Stepwise mutation of an antibody Fv against a TfoX N-terminal domain-containing protein

The target is the TfoX N-terminal domain-containing protein from Comamonadaceae, and the binder is an antibody Fv made of a VH and a VL chain. All structures here are predicted, and the changes in binding come from a computational model judging those predicted interfaces, not from measurement.

Target sequence: MPARPIAPETLRLIGAVQDALAERLGAQATVEERTLFGCHAFMVDGKLCLAVKGEDLLVRLPPQDHAATAEQPAVRELDSRGGMPGYFWVEPAGYATRAQWEHWVDAALAYNPRAKASPRRRKK
Starting binder, VH and VL: VH: EVQLVESGGGLVQPGGSLRLSCAASGFNFGYYTMSWVRQAPGKGPEWVANIIGEIKITHYVDSVKGRFTISRDNAKNSLYLQMNSLRAEDTAVYYCARIQFVDLDFDYWGQGTLVTVSS VL: DIQMTQSPSSLSASVGDRVTVTCRASEFISKSVNWYQQKPGKAPKVLIYAASKLQSGVPSRFSGSGSGTDFTLTISSLQPEDFATYYCQQGYSYPLTFGQGTKLEIK

Folding the sequences together gives this model.
């Protein structure tokens, strides 16, 4: 974390993810929050699910859908060289409606049970 | 500090047109959904229109569809509302506002610009 | 469209009072209610978002609660600067809609 206070917009996005996970996961799932490479990461059942950096939302999605996901507006690959398939940054325009927000959260949560616990590389 | 400054309001006859402008500063304008919200005298606020970030998807309240056009110039940090075929019921103070995720609150508002439609 | 109905339409209270304003949505909106304060001649100012989260810079005497369709805004100890009109607004679906307002006046 930077030595300065986190920007209000970042705190609100972190809070929105916290609320979305609490509403969907209940008491049975284990959710841990960590700082990883300058990101506020949400680990669900020991696996990276979502993360926040600035105003951008990191989502972890099925690698098999990588090419289609990469074409969506306001979406950037985590690793433009292809080393992190299934990992994307979603910019504010990509989650600016409740339908878009719920889509990304639900997609990440649907994938999470199949995700591997050994991440290879994170956005620097 | 976030600042939003509206201009372009005034007196116009029914059937006339006006173009409102909003100059934004203090935040990454192109990342945010921007909005016009109006308030008729003695009434509560009414959301008018949204325009979403760089992809420029728009939404309108039904009463203005086909008459009003929201637009933005992200290079100039400016938001616009072209209002055509104005009616007496469009009389209001028009506010430029920033929408904050995820619950779509209007977290910063300009000072407003008055539009009066009367014969 | 989702209608937001506030109660009461107006009330009188004294400095130091605890004040509660309610807002009812015509259909389920989860926690997507936001509360605003407006003083004469000024733009509205957000106080509470997501039903219960306090906007930065808003005094802690303001609080919000509720989920689903029934929401409340509470001022725990009314101050002279709190005499204003209060609006709720749903951010759950388009069109975004506001309540009709609650005017809080000095007794």
């Amino acid at each position: 974390m930077p030595a300065r206070p986190i920007a209000p917009e970042t705190l609100r996005l972190i809070g929105a993810v916290q609320d979305a996970l609490a509403e969907r996961l209940g008491a049975q799932a284990t959710v841990e929050e960590r700082t990883l490479f300058g990101c506020h990461a949400f680990m669900v059942d020991g696996k990276l699910c979502l993360a926040v950096k600035g105003e951008d939302l990191l989502v972890r999605l099925p690698p098999q859908d990588h090419a289609a996901t990469a074409e969506q507006p306001a979406v950037r690959e985590l690793d433009s060289r292809g080393g992190m398939p299934g990992y994307f940054w979603v910019e504010p325009a990509g989650y600016a409606t409740r339908a878009q927000w719920e889509h990304w959260v639900d997609a990440a949560l649907a994938y999470n049970p199949r995700a591997k616990a050994s991440p290879r590389r994170r956005k620097k | 500090e976030v600042q939003l400054v509206e201009s372009g309001g005034g007196l116009v006859q029914p059937g006339g047109s006006l173009r409102l402008s909003c100059a934004a500063s203090g935040f990454n304008f192109g990342y945010y959904t921007m909005s016009w919200v109006r308030q008729a005298p003695g009434k509560g606020p009414e959301w008018v229109a949204n325009i979403i970030g760089e992809i420029k998807i728009t939404h309108y309240v039904d009463s203005v569809k086909g008459r009003f056009t929201i637009s933005r110039d992200n290079a100039k940090n400016s938001l616009y509302l072209q209002m055509n075929s104005l009616r007496a019921e469009d009389t209001a103070v028009y506010y430029c506002a920033r929408i904050q995720f995820v619950d779509l609150d209007f977290d910063y508002w300009g000072q407003g610009t008055l539009v009066t439609v009367s014969s | 469209d989702i209608q937001m109905t506030q109660s009461p339409s107006s009330l009188s209270a004294s400095v130091g009072d605890r004040v509660t304003v309610t807002c009812r949505a015509s259909e389920f909106i989860s926690k997507s209610v936001n509360w605003y304060q407006q003083k004469p001649g000024k733009a509205p100012k957000v106080l509470i978002y997501a039903a219960s989260k306090l906007q930065s810079g808003v005094p802690s005497r303001f609080s919000g609660s509720g989920s689903g369709t029934d929401f409340t805004l509470t001022i725990s100890s009314l101050q002279p600067e709190d005499f204003a009109t209060y609006y709720c607004q749903q951010g759950y679906s388009y069109p975004l809609t506001f309540g009709q307002g609650t005017k809080l006046e000095i007794k």

Residues are numbered sequentially along each chain shown. The starting Fv is modelled on a mostly helical face of the target. One part offers E9, R12, A16 and D19; another offers P92, A93, Y95, A96, R98 and W101, with E55 and E91 in nearby loops. The site thus mixes greasy patches with charges of both signs. VH supplies most of the contacts, largely through CDR-H3, while VL reaches target R12, D19 and R98. Each step below mutates the template, meaning the best design so far.

Step 1. The mutations are VH Y32F in CDR-H1 and VL S30D in CDR-L1. In the template, VH Y32 hydrogen-bonds to and packs against target E55, while VL S30 only grazes target E23. The double mutant is a poorer predicted binder, and the template is kept. Its pose is too uncertain to read new contacts. Phenylalanine lacks the hydroxyl of tyrosine, so a lost hydrogen bond to E55 may contribute, as may an added acid near E23.

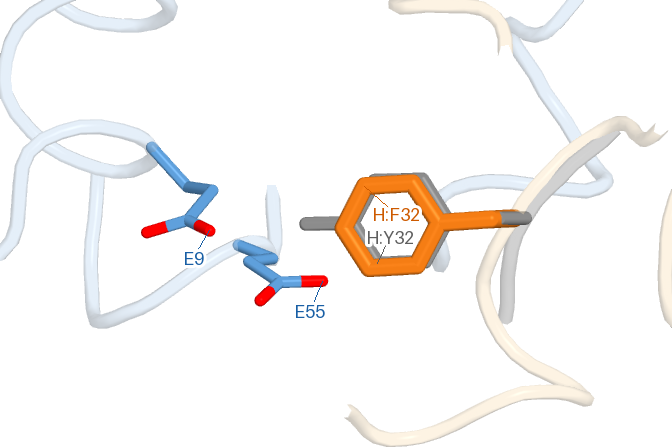
VH Y32F near target E9 and E55, with the old side chain in gray, the new one in orange and the target's residues in blue, the variant laid onto the earlier pose. These views use one predicted model apiece and draw its polar contacts as dashes; the text counts only contacts that most of the models share.

Step 2. VH V102Y and VH D103S alter CDR-H3, and VL Y94H alters CDR-L3. VH V102 packs on target A16 and W101, VH D103 forms a salt bridge with target R98, and VL Y94 lightly touches target T97. The calculation disfavors the triple mutant, so the template stays. No reliable contacts can be given for the new residues. One likely factor is that serine, being uncharged, cannot replace the salt bridge to R98.

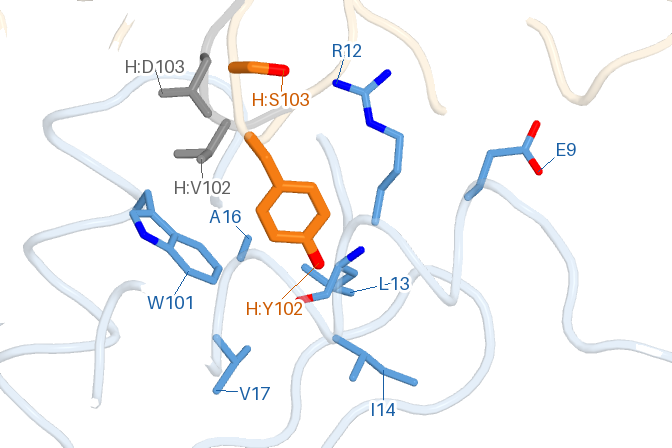
VH V102Y and D103S among target residues including R12, A16 and W101, laid onto the earlier pose.

Step 3. VH Y31K in CDR-H1 is paired with VL K53R in CDR-L2. VH Y31 packs on target E55 and P92; VL K53 forms a salt bridge with target D19. The pair is predicted to strengthen binding, and both mutations enter the template. VH K31 now meets E55 and P92 only faintly, but VL R53 keeps the D19 salt bridge and adds hydrogen bonds to Q18 and the backbone of G15. Arginine's extra hydrogen-bonding capacity is a plausible reason, though the two mutations are not separated.

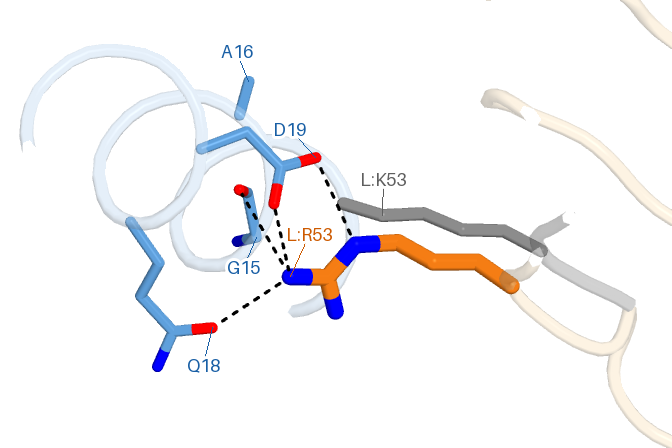
VL K53R beside target G15, A16, Q18 and D19.

Step 4. Three mutations come together: VH E54D in CDR-H2, VL R53N in CDR-L2 and VL G91S in CDR-L3. VH E54 lies close to target E91, which has the same charge; VL R53 holds G15, Q18 and D19; VL G91 just reaches target R98. The triple mutant is predicted to bind much more weakly and is dropped. Its contacts cannot be modelled with confidence. Asparagine is neutral and so cannot form a salt bridge with D19, which may be part of the loss.

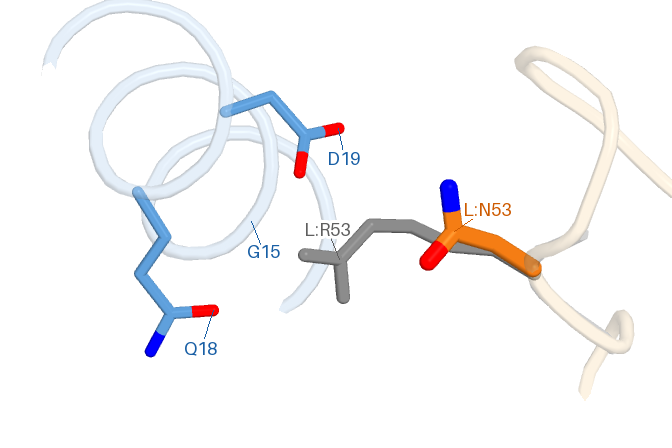
VL R53N beside target G15, Q18 and D19, laid onto the earlier pose.

Step 5. VH D105E and VH D107S in CDR-H3 join VL Y92D in CDR-L3. VH D105 forms a salt bridge with target R12, which VH D107 touches only lightly. VL Y92 packs on target R98 and hydrogen-bonds to it through its backbone. The calculation strongly disfavors this combination, and the template is unchanged. The new contacts are unresolved. Aspartate could attract R98 by charge but has no aromatic ring to pack on it, a possible cause.

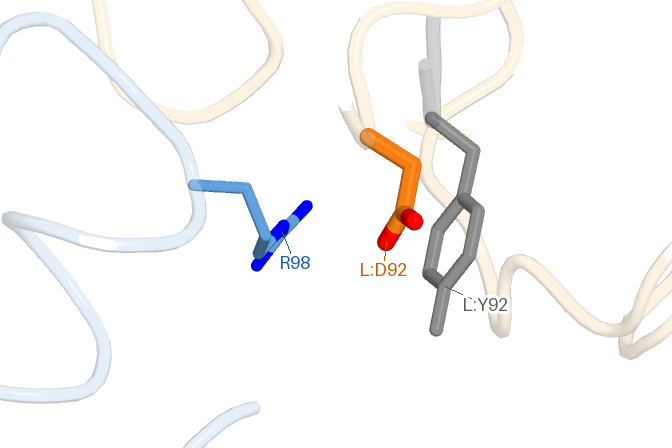
VL Y92D beside target R98.

Step 6. VH I57T in CDR-H2 accompanies VH F101V in CDR-H3. VH I57 has no steady contact with the target, whereas VH F101 packs on target Y95, A96, T97 and W101. This design is a better predicted binder and becomes the template. VH V101 still packs on Y95 and A96, and neighboring VH V102 now reaches Y95, although the VL Y92 backbone hydrogen bond to R98 is lost. Less bulk at VH 101 may let the loop settle more closely, but the pair hides each mutation's share.

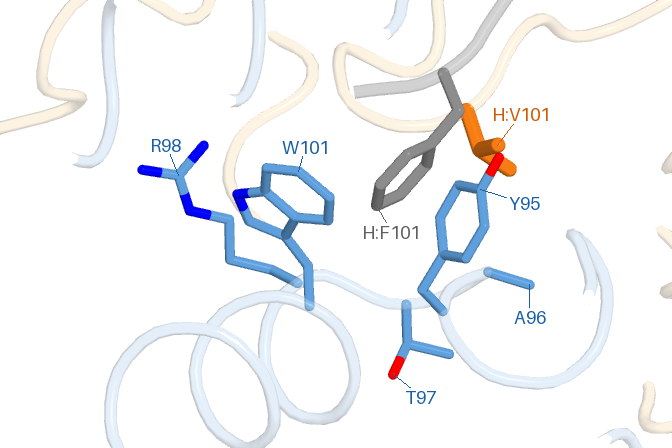
VH F101V among target Y95, A96, T97, R98 and W101.

Step 7. VH R98E in CDR-H3 is combined with VL S30V in CDR-L1. VH R98 is now only loosely near target E9, and VL S30 hydrogen-bonds to target E23. The double mutant is predicted to weaken binding severely, and neither mutation is kept. The model gives no dependable view of the new contacts. Glutamate would put a negative charge near the negative E9, so repulsion is a reasonable inference.

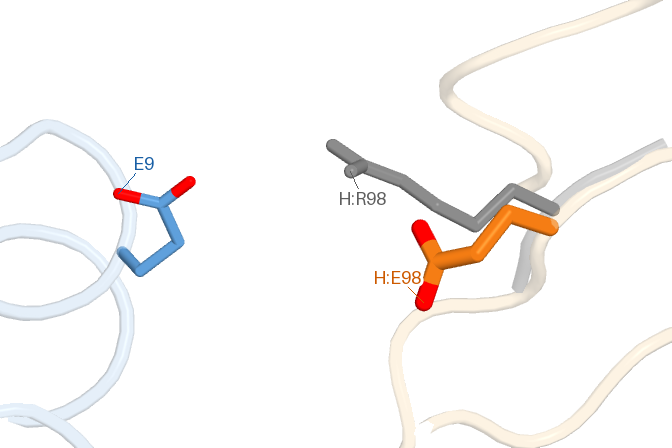
VH R98E beside target E9, laid onto the earlier pose.

Step 8. All three mutations are in VL: S30D in CDR-L1, Y49M in the framework and Y92E in CDR-L3. The old residues hydrogen-bond to target E23, pack on target R12 and pack on target R98, respectively. The result is a far poorer predicted binder, so the template holds. Contacts in the new pose are not trustworthy. The loss of two aromatic rings from two target arginines is one probable reason.

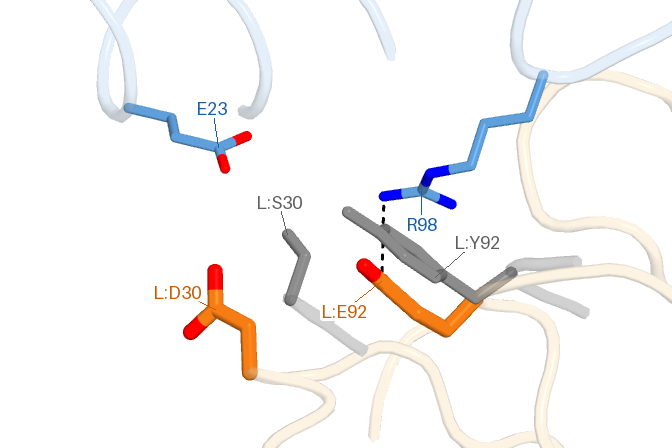
VL S30D and Y92E beside target E23 and R98.

Step 9. VH T57I restores the starting residue in CDR-H2, while VH V101I enlarges a CDR-H3 side chain. VH T57 makes no steady contact; VH V101 packs on target Y95 and A96. Together they are predicted to bind much more weakly, and the template stays. VH I101 actually adds packing on P92, but VL Y92 no longer packs on R98. The extra bulk may disturb the fit between the chains and the target, though T57I could also matter.

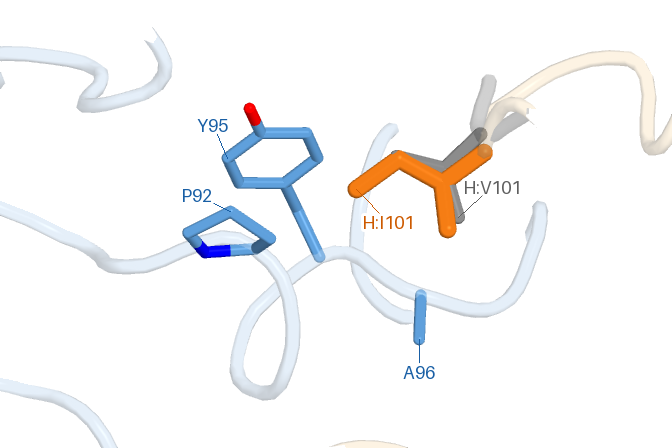
VH V101I among target P92, Y95 and A96.

Step 10. VL S30A in CDR-L1 meets VL Y92D in CDR-L3. VL S30 hydrogen-bonds to target E23, and VL Y92 packs on target R98. The calculation again comes out strongly against the change, and the template is retained. No firm new contacts emerge. Alanine cannot make the side-chain hydrogen bond and aspartate has no ring, so both old interactions are probably lost.

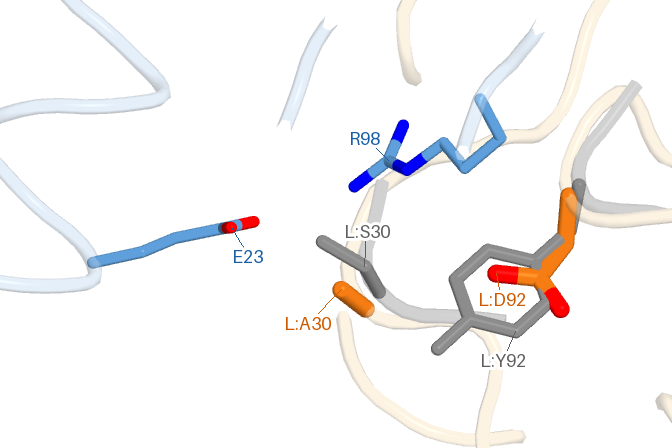
VL S30A and Y92D beside target E23 and R98, laid onto the earlier pose.

Step 11. VH D105G in CDR-H3 and VL R53T in CDR-L2 each replace a charged residue. VH D105 forms a salt bridge with target R12, and VL R53 engages G15, Q18 and D19. The double mutant is predicted to bind about as well as the template, which is therefore not replaced. Neither new residue has a steady contact, but VH Q100 gains a hydrogen bond to R12. That gain may offset some of the lost charge pairing.

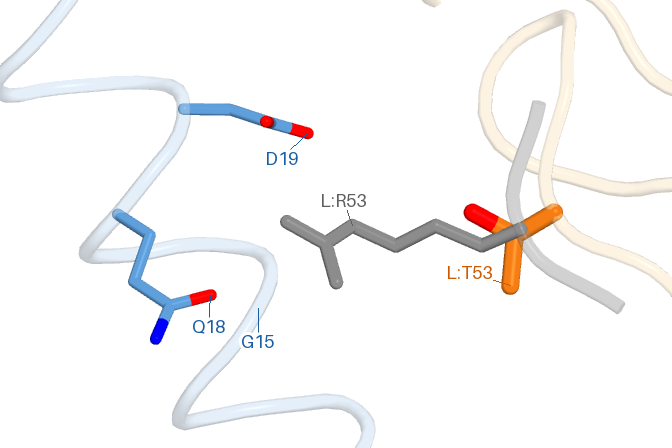
VL R53T beside target G15, Q18 and D19.

Step 12. VL S32Y in CDR-L1 is a single mutation. VL S32 hydrogen-bonds to target R98. Tyrosine here is favored by the calculation and joins the template. It keeps that hydrogen bond and also packs on R98. Elsewhere VH V102 gains a backbone hydrogen bond to R98, VH D103 a salt bridge with R12, and VL K31 packing on D19, while VL S30 loses E23. An aromatic ring against an arginine is a sensible explanation.

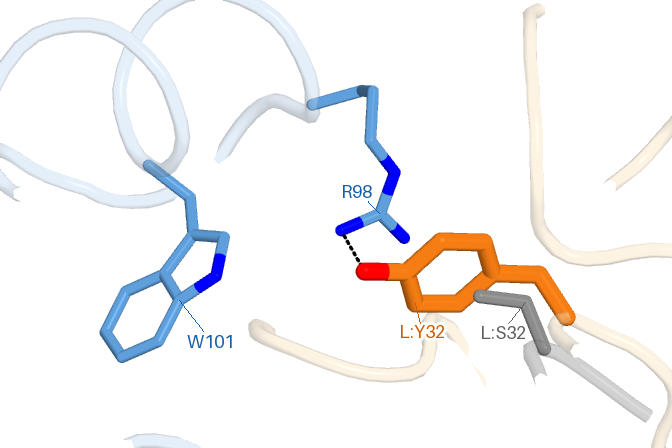
VL S32Y beside target R98 and W101.

Step 13. VH Q100D in CDR-H3 is also made alone. VH Q100 packs on target R12. The mutant is a poorer predicted binder, so glutamine stays. Aspartate still packs on R12 and even forms a salt bridge with it, while VL Q55 loses its hydrogen bond to the same arginine. The contacts do not clearly explain why the new charge pair fails to help.

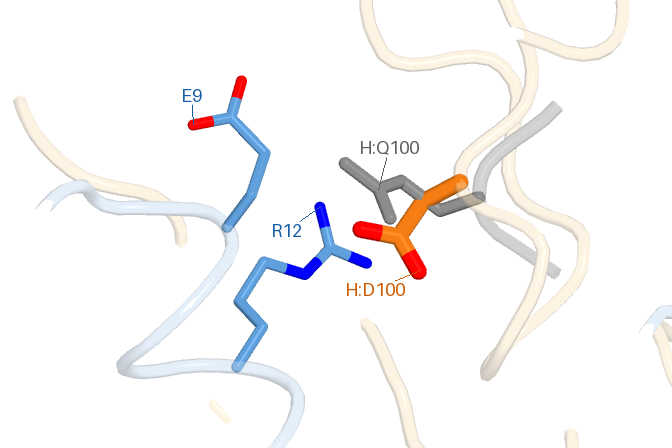
VH Q100D beside target E9 and R12.

Step 14. VH V102I in CDR-H3 comes with VL K31I and VL Y32S in CDR-L1, the last undoing step 12. VH V102 packs on target A16, Y95 and W101 and bonds to R98 through its backbone; VL K31 pairs with D19; VL Y32 hydrogen-bonds to and packs on R98. This trio is predicted to bind more tightly and becomes the template. VH I102 packs on Y95, R98 and W101, with backbone hydrogen bonds to A96 and R98. VL I31 packs on R98, VL S32 keeps its hydrogen bond there, and VH D103 shifts its salt bridge from R12 to R98. Greater hydrophobic contact may outweigh the lost D19 pairing, but no single mutation can be credited.

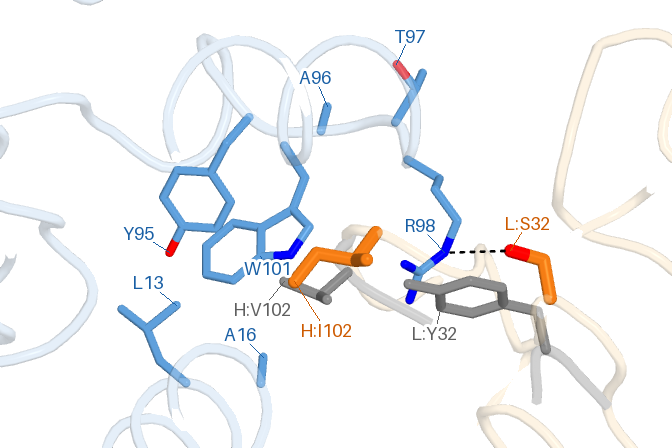
VH V102I and VL Y32S among target residues including Y95, A96, R98 and W101.

Step 15. VH G30S in CDR-H1, VH I55R in CDR-H2 and VH D105Y in CDR-H3 are introduced together. VH G30 has no steady contact, VH I55 packs on target A93, and VH D105 forms a salt bridge with target R12. The triple mutant is a better predicted binder, and all three mutations are carried forward. The pose shifts: VH R55 forms a salt bridge with E91, despite lying near the like-charged R76, while VH S30 and Y105 have no steady contact. VH K31 now packs on E9, VH I52 on P92 and VH T57 on A93, as VH I102 gives up R98. The opposite charge offered to E91 is a likely contributor.

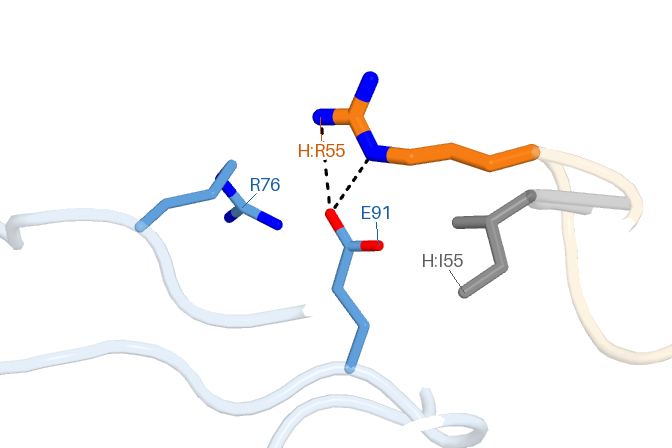
VH I55R beside target R76 and E91, with the old binder laid onto the new pose.

Step 16. VH K31N in CDR-H1 is tried with VH I102G in CDR-H3. VH K31 packs on target E9; VH I102 packs on Y95 and W101 and shares a backbone hydrogen bond with A96. The pair is predicted to weaken binding greatly and is rejected. VH N31 still packs on E9, and VH G102 has backbone hydrogen bonds with A96 and R98, but its packing is gone and the pose moves. Glycine has no side chain to cover Y95 and W101, which probably matters.

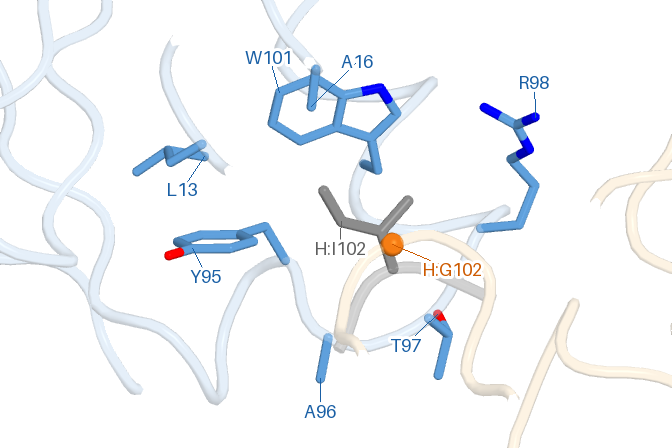
VH I102G among target residues including Y95, A96, R98 and W101.

Step 17. VH I52M in CDR-H2 joins VL S32W in CDR-L1 and VL Y92L in CDR-L3. VH I52 packs on target P92 and A93, and VL S32 on R98. VL Y92 packs on R98 and A99, with backbone hydrogen bonds to T97 and A99. This design is a far poorer predicted binder, and the template stands. The new contacts remain unclear. Leucine is greasy but not aromatic, so weaker packing on R98 is one possible reason.

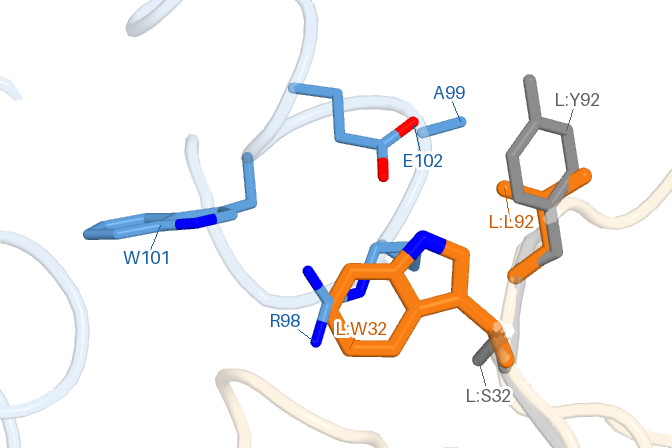
VL S32W and Y92L among target R98, A99, W101 and E102, laid onto the earlier pose.

The overall best is the design from step 15, which is predicted to bind far more tightly than the starting Fv.

Final binder, VH and VL: VH: EVQLVESGGGLVQPGGSLRLSCAASGFNFSKYTMSWVRQAPGKGPEWVANIIGERKTTHYVDSVKGRFTISRDNAKNSLYLQMNSLRAEDTAVYYCARIQVIDLYFDYWGQGTLVTVSS VL: DIQMTQSPSSLSASVGDRVTVTCRASEFISISVNWYQQKPGKAPKVLIYAASRLQSGVPSRFSGSGSGTDFTLTISSLQPEDFATYYCQQGYSYPLTFGQGTKLEIK

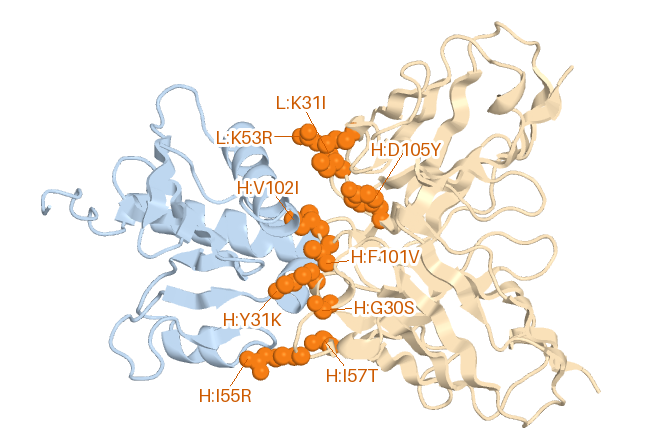
The whole final complex, with the target in pale blue, the binder in pale orange and the side chains that differ from the start as orange spheres.

What this target wants, as far as the predictions show, is a hydrophobic CDR-H3 tip flanked by well-placed polar and charged groups. At VH 102, isoleucine suits target Y95 and W101, while the designs with tyrosine or glycine there fare worse. At VH 101 the predictions favor valine over phenylalanine or isoleucine, though position 57 changed each time as well. VH D103 can pair with target R98, and VH Q100 suits R12 better than aspartate does, the clearest of these comparisons because it was made alone.

In VL, tyrosine at 92 looks most valuable: aspartate, glutamate and leucine all appear only in strongly disfavored designs, always with other mutations. Serine at VL 30 is likewise the safer choice over aspartate, valine or alanine. VL 32 is less settled, since tyrosine helps alone, serine serves well beside VL I31, and tryptophan appears only in a failed combination.

Basic residues suit the acidic spots, with VH R55 facing E91 and VL R53 facing D19, yet the threonine result suggests that R53 is not indispensable. Nor is an acid at VH 105, where tyrosine sits in the best design. The predictions advise against placing an acid near target E9 or E23, removing the VL 92 ring, or stripping the side chain from VH 102.